The target was a gamma-glutamylcyclotransferase family protein from Cyclobacterium: MAAVGNLFVYGTLRKGFSHPMAKILEERCQYLGTGTIQGRLFDRGPYPVAVLSPDPEHFVHGDVYALSTEERMLALMDDYEGVGEWLKTGVRFERKQIRVVLADGSRTTAWAYLHSGYTDHFVPIPGGDYLAFKRR

The starting binder was this nanobody: QVQLVESGGGLVQAGGSLRLSCAASGYTVSTNAMGWYRQAPGKERELVAGIVGSYGILYYADSVKGRFTISRDNAKNTVYLQMNSLKPEDTAVYYCAAWSRRRPTADYWGQGTQVTVSS

A model of the two together, with the target as the first chain:
């Protein structure tokens, strides 16, 4: 069987950052384009976090990669993201499978690293677009 | 406080080799992303090599693949760049860089070490 499915990245691993892990994704995975999920994006200072949202007006923008080229890439991503650990910023990432709407309007499923907890005290990123937020 | 201390730069003839070292303090090299950038006169700063996570996933820019090797020694908390088959176009200031987890740009930088490759 081929590799694990798709990956949605919405933060510091988005296409265009010079971070080594972002470069590794660009080099070793097939880029499928931009996409959105129904969710909210929050600024935690060092990096953003996303959660899913029941509100259809809430979107998070990201990049989508097919992981079919490396079956171990999810294990490497879990290691990089620190899945299941509480971070100093009050964030705990979990890997979840989510529905993504691609730029052409088509739908797919992808893995994403989402915050597992309350966001009541987090600062929202308007428009749910980390690249736009960082350009300002 | 995080400090990155580079060493190993210098003048070398084309075809030669150099090994750069980046000793870290206040930052654990084995669990985060680290890399080497270079900046030649009149050019933008370029990520040359990176090492990521506990598995040590490697990245190399196309211009150095097969010639440069990034590695780390966890016991010495040090990252290395072995540069072989050096060319005049490798002449640049080389910077060690480290990321705090998930930051989009490197948070910590060394002072830079000059590498000059003469023909």
């Amino acid at each position: 069987m081929a590799a694990v499915g798709n990956l949605f990245v919405y933060g510091t691993l988005r296409k265009g950052f010079s971070h080594p892990m972002a470069k590794i994704l660009e080099e070793r995975c097939q880029y499928l384009g931009t996409g959105t999920i129904q969710g909210r994006l929050f600024d935690r200072g060092p990096y953003p976090v996303a959660v899913l949202s029941p509100d259809p007006e809430h979107f998070v923008h990201g990049d989508v990669y097919a992981l079919s080229t490396e079956e171990r890439m999810l294990a490497l991503m879990d290691d990089y993201e620190g899945v299941g650990e509480w971070l100093k910023t009050g964030v705990r990432f979990e890997r979840k499978q989510i529905r993504v709407v691609l730029a052409d309007g088509s739908r797919t499923t992808a893995w994403a690293y989402l915050h597992s907890g309350y966001t009541d005290h987090f600062v929202p990123i308007p428009g749910g677009d980390y690249l736009a937020f960082k350009r300002r | 406080q995080v400090q990155l201390v580079e060493s190993g730069g210098g003048l070398v003839q084309a075809g030669g080799s150099l090994r750069l070292s980046c000793a870290a303090s206040g930052y654990t090299v084995s669990t985060n992303a680290m890399g080497w950038y270079r900046q030649a006169p009149g050019k933008e700063r370029e990520l040359v090599a990176g090492i990521v996570g506990s598995y040590g996933i490697l990245y190399y820019a196309d211009s150095v693949k097969g010639r440069f090797t990034i590695s780390r020694d966890n016991a010495k908390n040090t990252v290395y760049l072995q540069m072989n088959s050096l060319k005049p176009e490798d002449t640049a200031v080389y910077y060690c860089a480290a990321w705090s987890r998930r930051r989009p740009t490197a948070d910590y930088w060394g002072q830079g070490t000059q590498v000059t490759v003469s023909s």

All structures and outcomes here were computed, and none was confirmed by experiment.

We began with R102Y, numbering sequentially along the nanobody, and predicted binding held steady. Arg102, in CDR3, had lain against the target's Tyr47, Glu81 and Phe93 and formed a salt bridge with Glu81. Tyrosine gave up that bridge, but kept the packing and the hydrogen bonds to Thr12 and the Glu81 backbone, and also reached the target's Leu87. Perhaps the ring's extra packing made up for the lost charge. The starting design remained the running best.

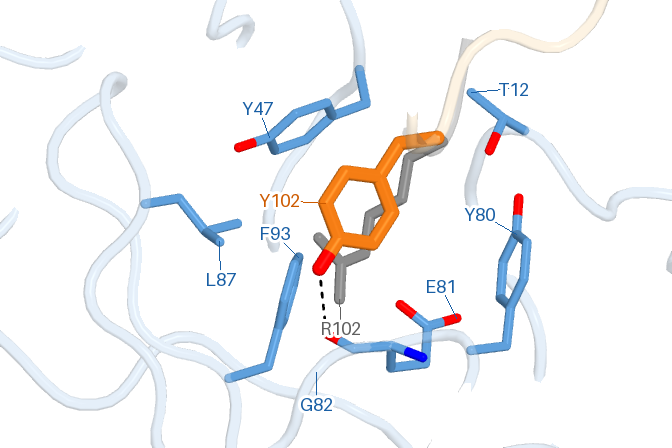
R102Y is shown among target Thr12, Tyr47, Glu81, Leu87 and Phe93, with the old side chain gray, the new one orange and target residues blue. In every panel, a dashed line is a polar contact in that particular model; a bond that most other predictions lack is treated as absent in the text.

The S54Y+Y59R variant's modelled engagement with the target faded. In CDR2, tyrosine at 54 kept the backbone hydrogen bond to the target's Asp79 but lost the one from serine's hydroxyl. Arg59 gave up packing against target Lys23 and paired with Glu27, while the binder's Lys65 lost its own bridge to that glutamate. So the new salt bridge may merely have replaced an old one.

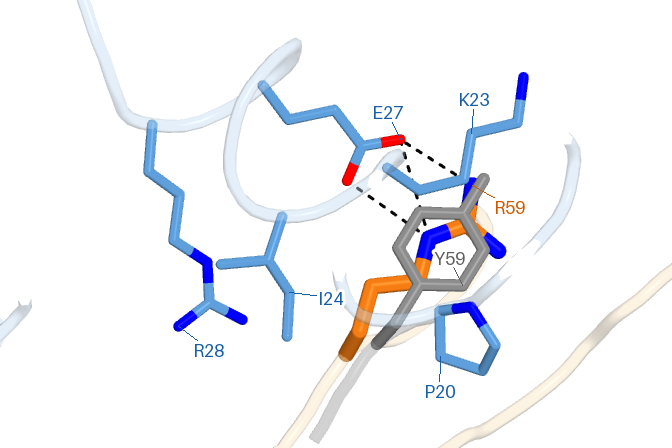
Y59R is shown beside target Lys23, Ile24 and Glu27.

Relative to the running best, G53K+R102W was predicted to bind worse. Lysine at 53 in CDR2 only grazed the target's Asp79, as glycine had, so its charge found no partner. Trp102 gained packing against target Tyr80 and Leu87, but lost Phe93 and the salt bridge to Glu81. The binder's Ser54 also lost its backbone bond to Asp79. Either substitution could have been responsible.

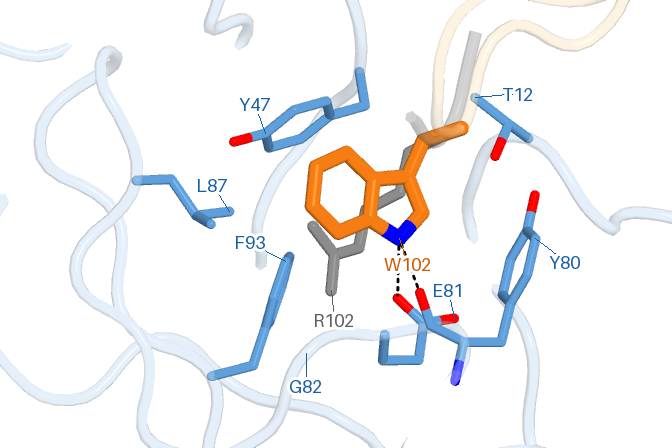
R102W is shown among target Tyr47, Tyr80, Glu81, Leu87 and Phe93.

S54I+L58R+Y59R+R102P was evaluated for its effect on binding, and the prediction was strongly unfavorable. The original residues had engaged the target at Asp79, Arg28, Lys23 and Ile24, and around Glu81. The variant could not be placed reliably, so we can only reason from chemistry: isoleucine lacks serine's hydroxyl, and proline has neither arginine's reach nor its charge.

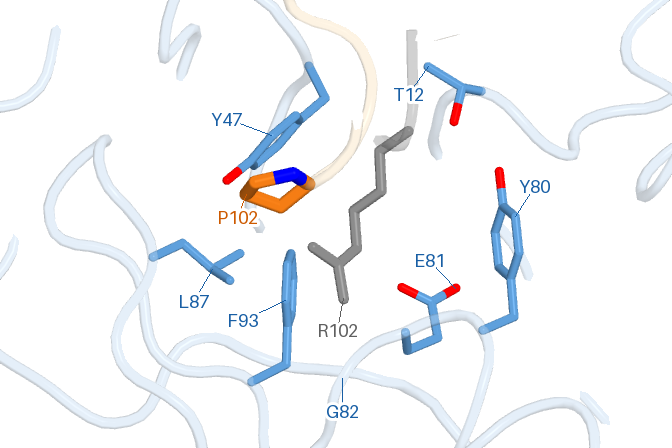
R102P is shown with the variant laid onto the earlier design's pose, near target Thr12, Tyr47, Glu81 and Phe93.

The S54T+I57R variant lost predicted affinity. Threonine, despite its hydroxyl, did not reproduce serine's side-chain bond to the target's Asp79. Ile57, also in CDR2, had rested on a hydrophobic patch of target Met21, Ile24 and Leu76. Arginine reached Glu70 for a salt bridge, but left Met21 and came close to the target's Arg28. That repulsion and the lost contacts may have outweighed the new bridge.

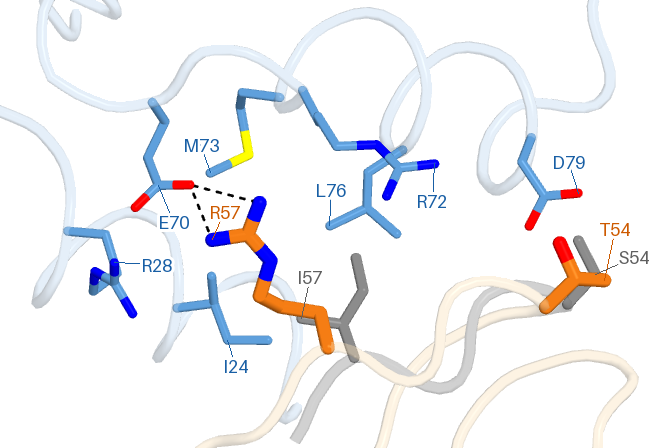
S54T+I57R is shown with target Ile24, Arg28, Glu70, Leu76 and Asp79.

Under G50E, interaction with the target was predicted to be strongly disfavored. Gly50, in CDR2, had just brushed the target's Pro20, and the variant yielded no trustworthy arrangement of the complex. A plausible reading is that a long, charged side chain fitted poorly so near that nonpolar ring.

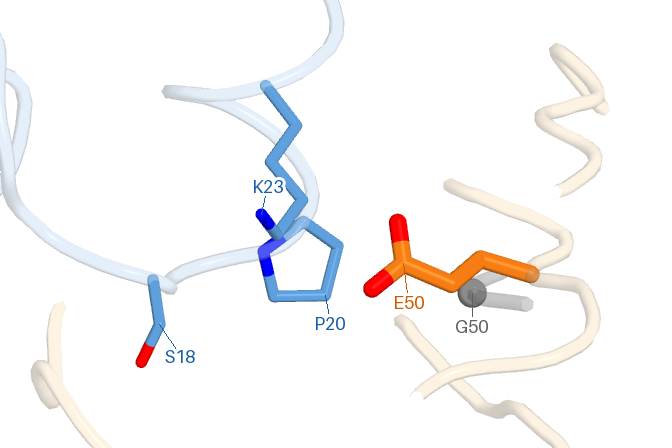
G50E is shown near target Ser18, Pro20 and Lys23.

Next came L58T, and modelled binding rose. Leucine and threonine at this CDR2 position made the same backbone hydrogen bond to the target's Arg28, so the contacts did not explain the gain. Threonine may simply have suited the local backbone better. L58T was carried forward as the running best.

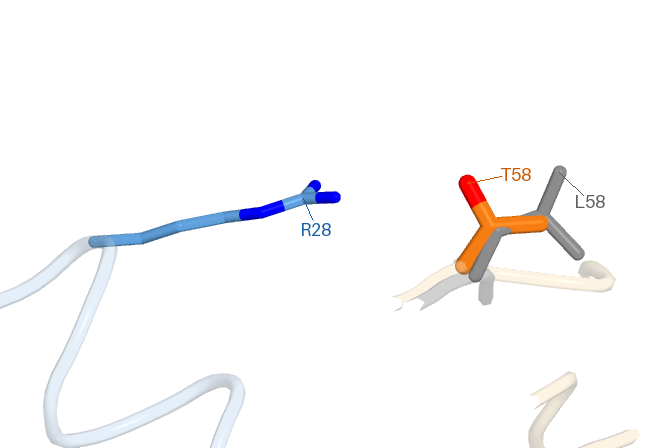
L58T is shown beside target Arg28.

The S54R+Y55L+I57P+R103H variant's predicted engagement with the target intensified. Consider the target's Asp79: Arg54 kept the backbone bond to it and replaced serine's side-chain hydrogen bond with a salt bridge. Leu55 added its own backbone bond to Asp79, retained tyrosine's packing and reached target Ala75. Pro57 stayed on the target's Ile24 and Leu76 while dropping a contact with Arg28, and His103, in CDR3, lay against target Pro46 as arginine had. A closer fit around Asp79, perhaps steadied by proline, is a reasonable inference, though no single substitution can take the credit. All four joined L58T in the running best.

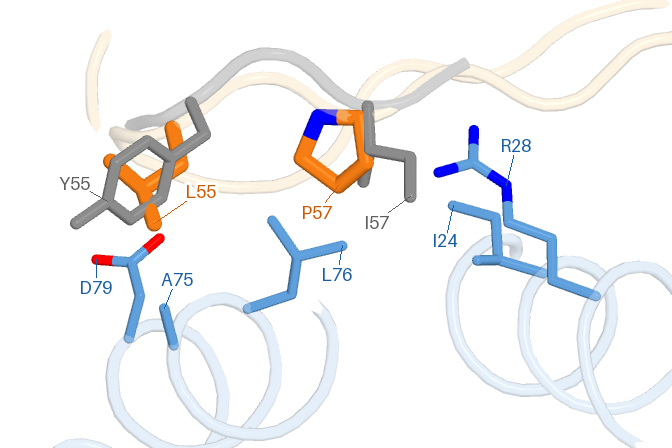
Y55L+I57P is shown with target Ile24, Arg28, Ala75, Leu76 and Asp79.

Against that new running best, R54M+P57N was expected to bind far worse. Methionine preserved the backbone bond to the target's Asp79 but could not form the salt bridge. Asn57 traded packing on target Ile24 for a hydrogen bond to Arg28, and the binder's Leu55 came away from target Leu76. Removing charge beside an acid while adding polarity over a hydrophobic patch seems to have been a poor match.

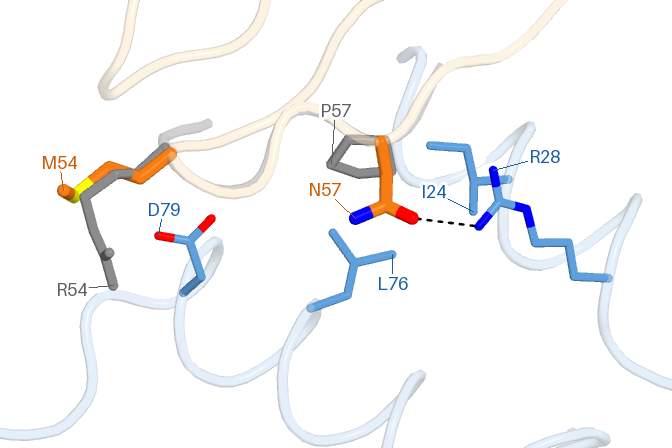
R54M+P57N is shown with target Ile24, Arg28, Leu76 and Asp79.

When A33L+G50S+G53S+Y59L was evaluated, the computed verdict was strongly unfavorable. Leu33 in CDR1, with Ser50 and Leu59 in CDR2, now pressed on the target's Pro20, while Ser53 only skimmed Leu76 and Asp79. CDR3 picked up contacts too. But the binder's Arg54 and Leu55 lost their backbone bonds to Asp79, and Leu55 stopped packing against it. Filling space near Pro20 may have pushed CDR2 out of a more valuable position.

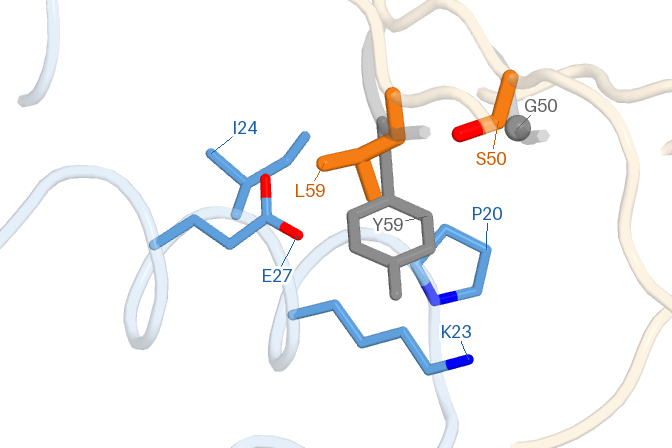
G50S+Y59L is shown near target Pro20, Lys23, Ile24 and Glu27.

The V52K variant lost a great deal of predicted affinity. Val52, in CDR2, had nestled against the target's Pro20, Met21 and Tyr80. With lysine there, no dependable binding geometry emerged. Presumably those largely nonpolar neighbors could accommodate neither the extra length nor the charge.

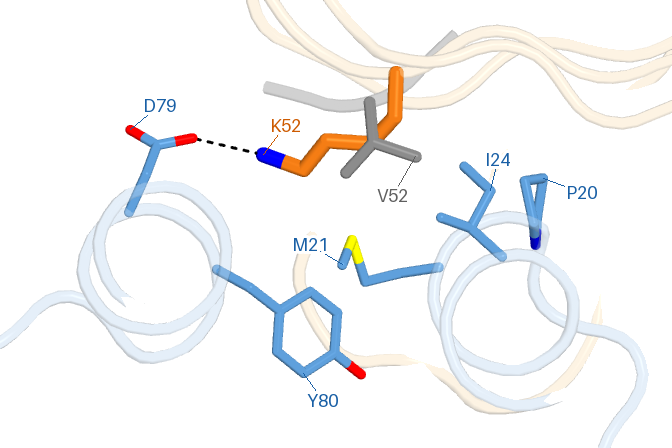
V52K is shown among target Pro20, Met21, Ile24, Asp79 and Tyr80.

With P104L+A106P, interaction with the target was expected to be favored. Leu104 lay against the target's Thr12 and Phe17, just as proline had, and position 106 made no consistent contact before or after. The contacts therefore left the gain unexplained, although leucine might have fitted more snugly, or the relocated proline might have shaped CDR3. Both substitutions entered the running best.

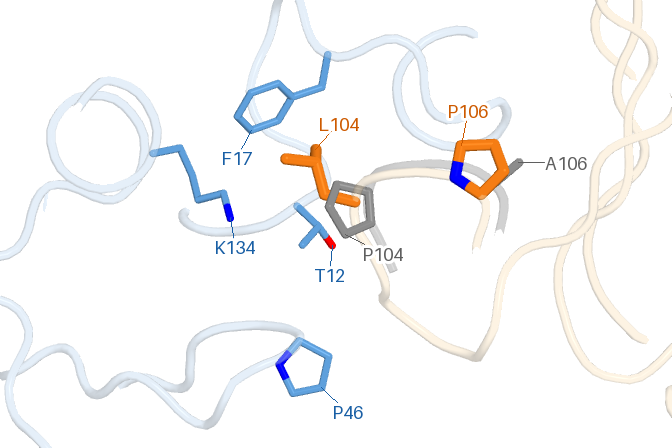
P104L+A106P is shown with target Thr12, Phe17, Pro46 and Lys134.

N32R+R54H+Y59I+L104Y was tried, and predicted binding dropped sharply. In CDR1, Asn32 had touched the target's Tyr80, whereas arginine found no lasting partner. His54 hydrogen-bonded to target Asp79 without the salt bridge, and the binder's Leu55 lost its backbone bond there. Ile59 added packing on target Pro20 and Glu27, while Tyr104 exchanged target Phe17 for packing and a hydrogen bond with Lys134. The additions apparently could not repay the losses.

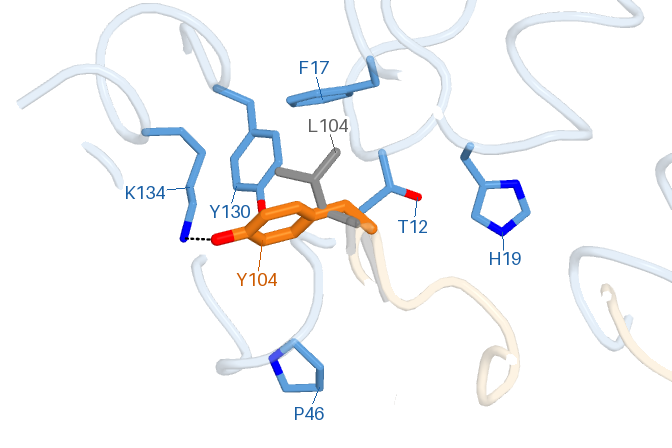
L104Y is shown near target Thr12, Phe17 and Lys134.

The L55F variant's computed engagement with the target remained steady. Phenylalanine covered the target's Ala75, Leu76 and Asp79 as leucine had, but lost the backbone bond to Asp79. Meanwhile the binder's Arg101 gained packing against target Tyr80 and Gly82, which may have compensated. The running best kept its leucine.

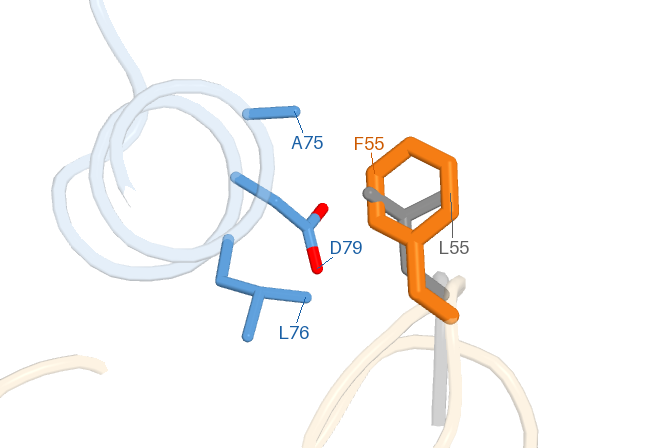
L55F is shown beside target Ala75, Leu76 and Asp79.

Compared with the running best, L55W+T58F+R101Y+R102Q was predicted to bind much worse. Trp55, perhaps too bulky, made no sustained contact, and the binder's Arg54 lost its backbone bond to target Asp79. Phe58 kept the backbone bond to target Arg28. In CDR3, Tyr101 gave up arginine's salt bridge to the target's Glu85 and settled against Tyr47, Glu81 and Leu87. Gln102 retained its packing but reduced the bridge with target Glu81 to a hydrogen bond. Weaker pairing with the acids and a disturbed CDR2 could both have contributed.

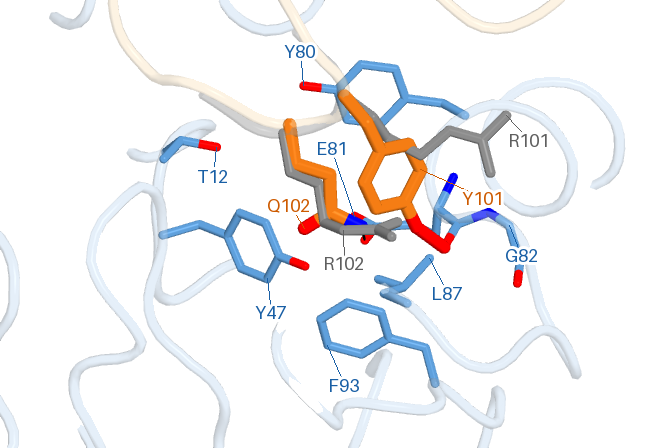
R101Y+R102Q is shown among target Thr12, Tyr47, Tyr80, Glu81, Leu87 and Phe93.

That left L58T, S54R+Y55L+I57P+R103H and P104L+A106P together as the best design, with a confidently modelled interface and far better predicted binding than the start.

Its sequence was: QVQLVESGGGLVQAGGSLRLSCAASGYTVSTNAMGWYRQAPGKERELVAGIVGRLGPTYYADSVKGRFTISRDNAKNTVYLQMNSLKPEDTAVYYCAAWSRRHLTPDYWGQGTQVTVSS

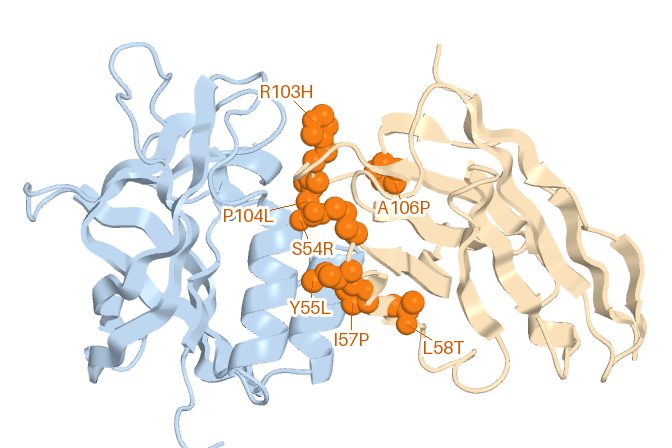
The whole final complex is shown with the target pale blue, the binder pale orange and side chains that differ from the start as orange spheres.

So what did this target want from a binder? The predictions favored a CDR2 held closely against the target's Asp79, with arginine at 54 for a salt bridge and backbone bonds from 54 and 55. Around that, they favored moderately sized nonpolar side chains: Val52 against target Pro20 and Met21, leucine or phenylalanine at 55 against Ala75 and Leu76, and Pro57 against Ile24 and Leu76. Threonine was preferred to leucine at 58. Tyr59 stayed on target Lys23 and Ile24, with the framework's Lys65 pairing with target Glu27.

In CDR3, the favored design set Trp99 against the target's His19 and Pro20, His103 against Pro46 and Tyr47, and Leu104 against Thr12 and Phe17, with proline at 106. The binder's Arg101 and Arg102 met target Glu85 and Glu81, although tyrosine served about as well at 102 in the starting design.

The clearest things to avoid were glutamate at 50 and lysine at 52, both charged residues near the target's Pro20. With less certainty, because those substitutions came in groups, the predictions also argued against tryptophan at 55, polar or charged residues at 57, and added bulk at 33, 50 and 53. New contacts elsewhere generally did not improve predicted binding when they came at the expense of the hold on the target's Asp79.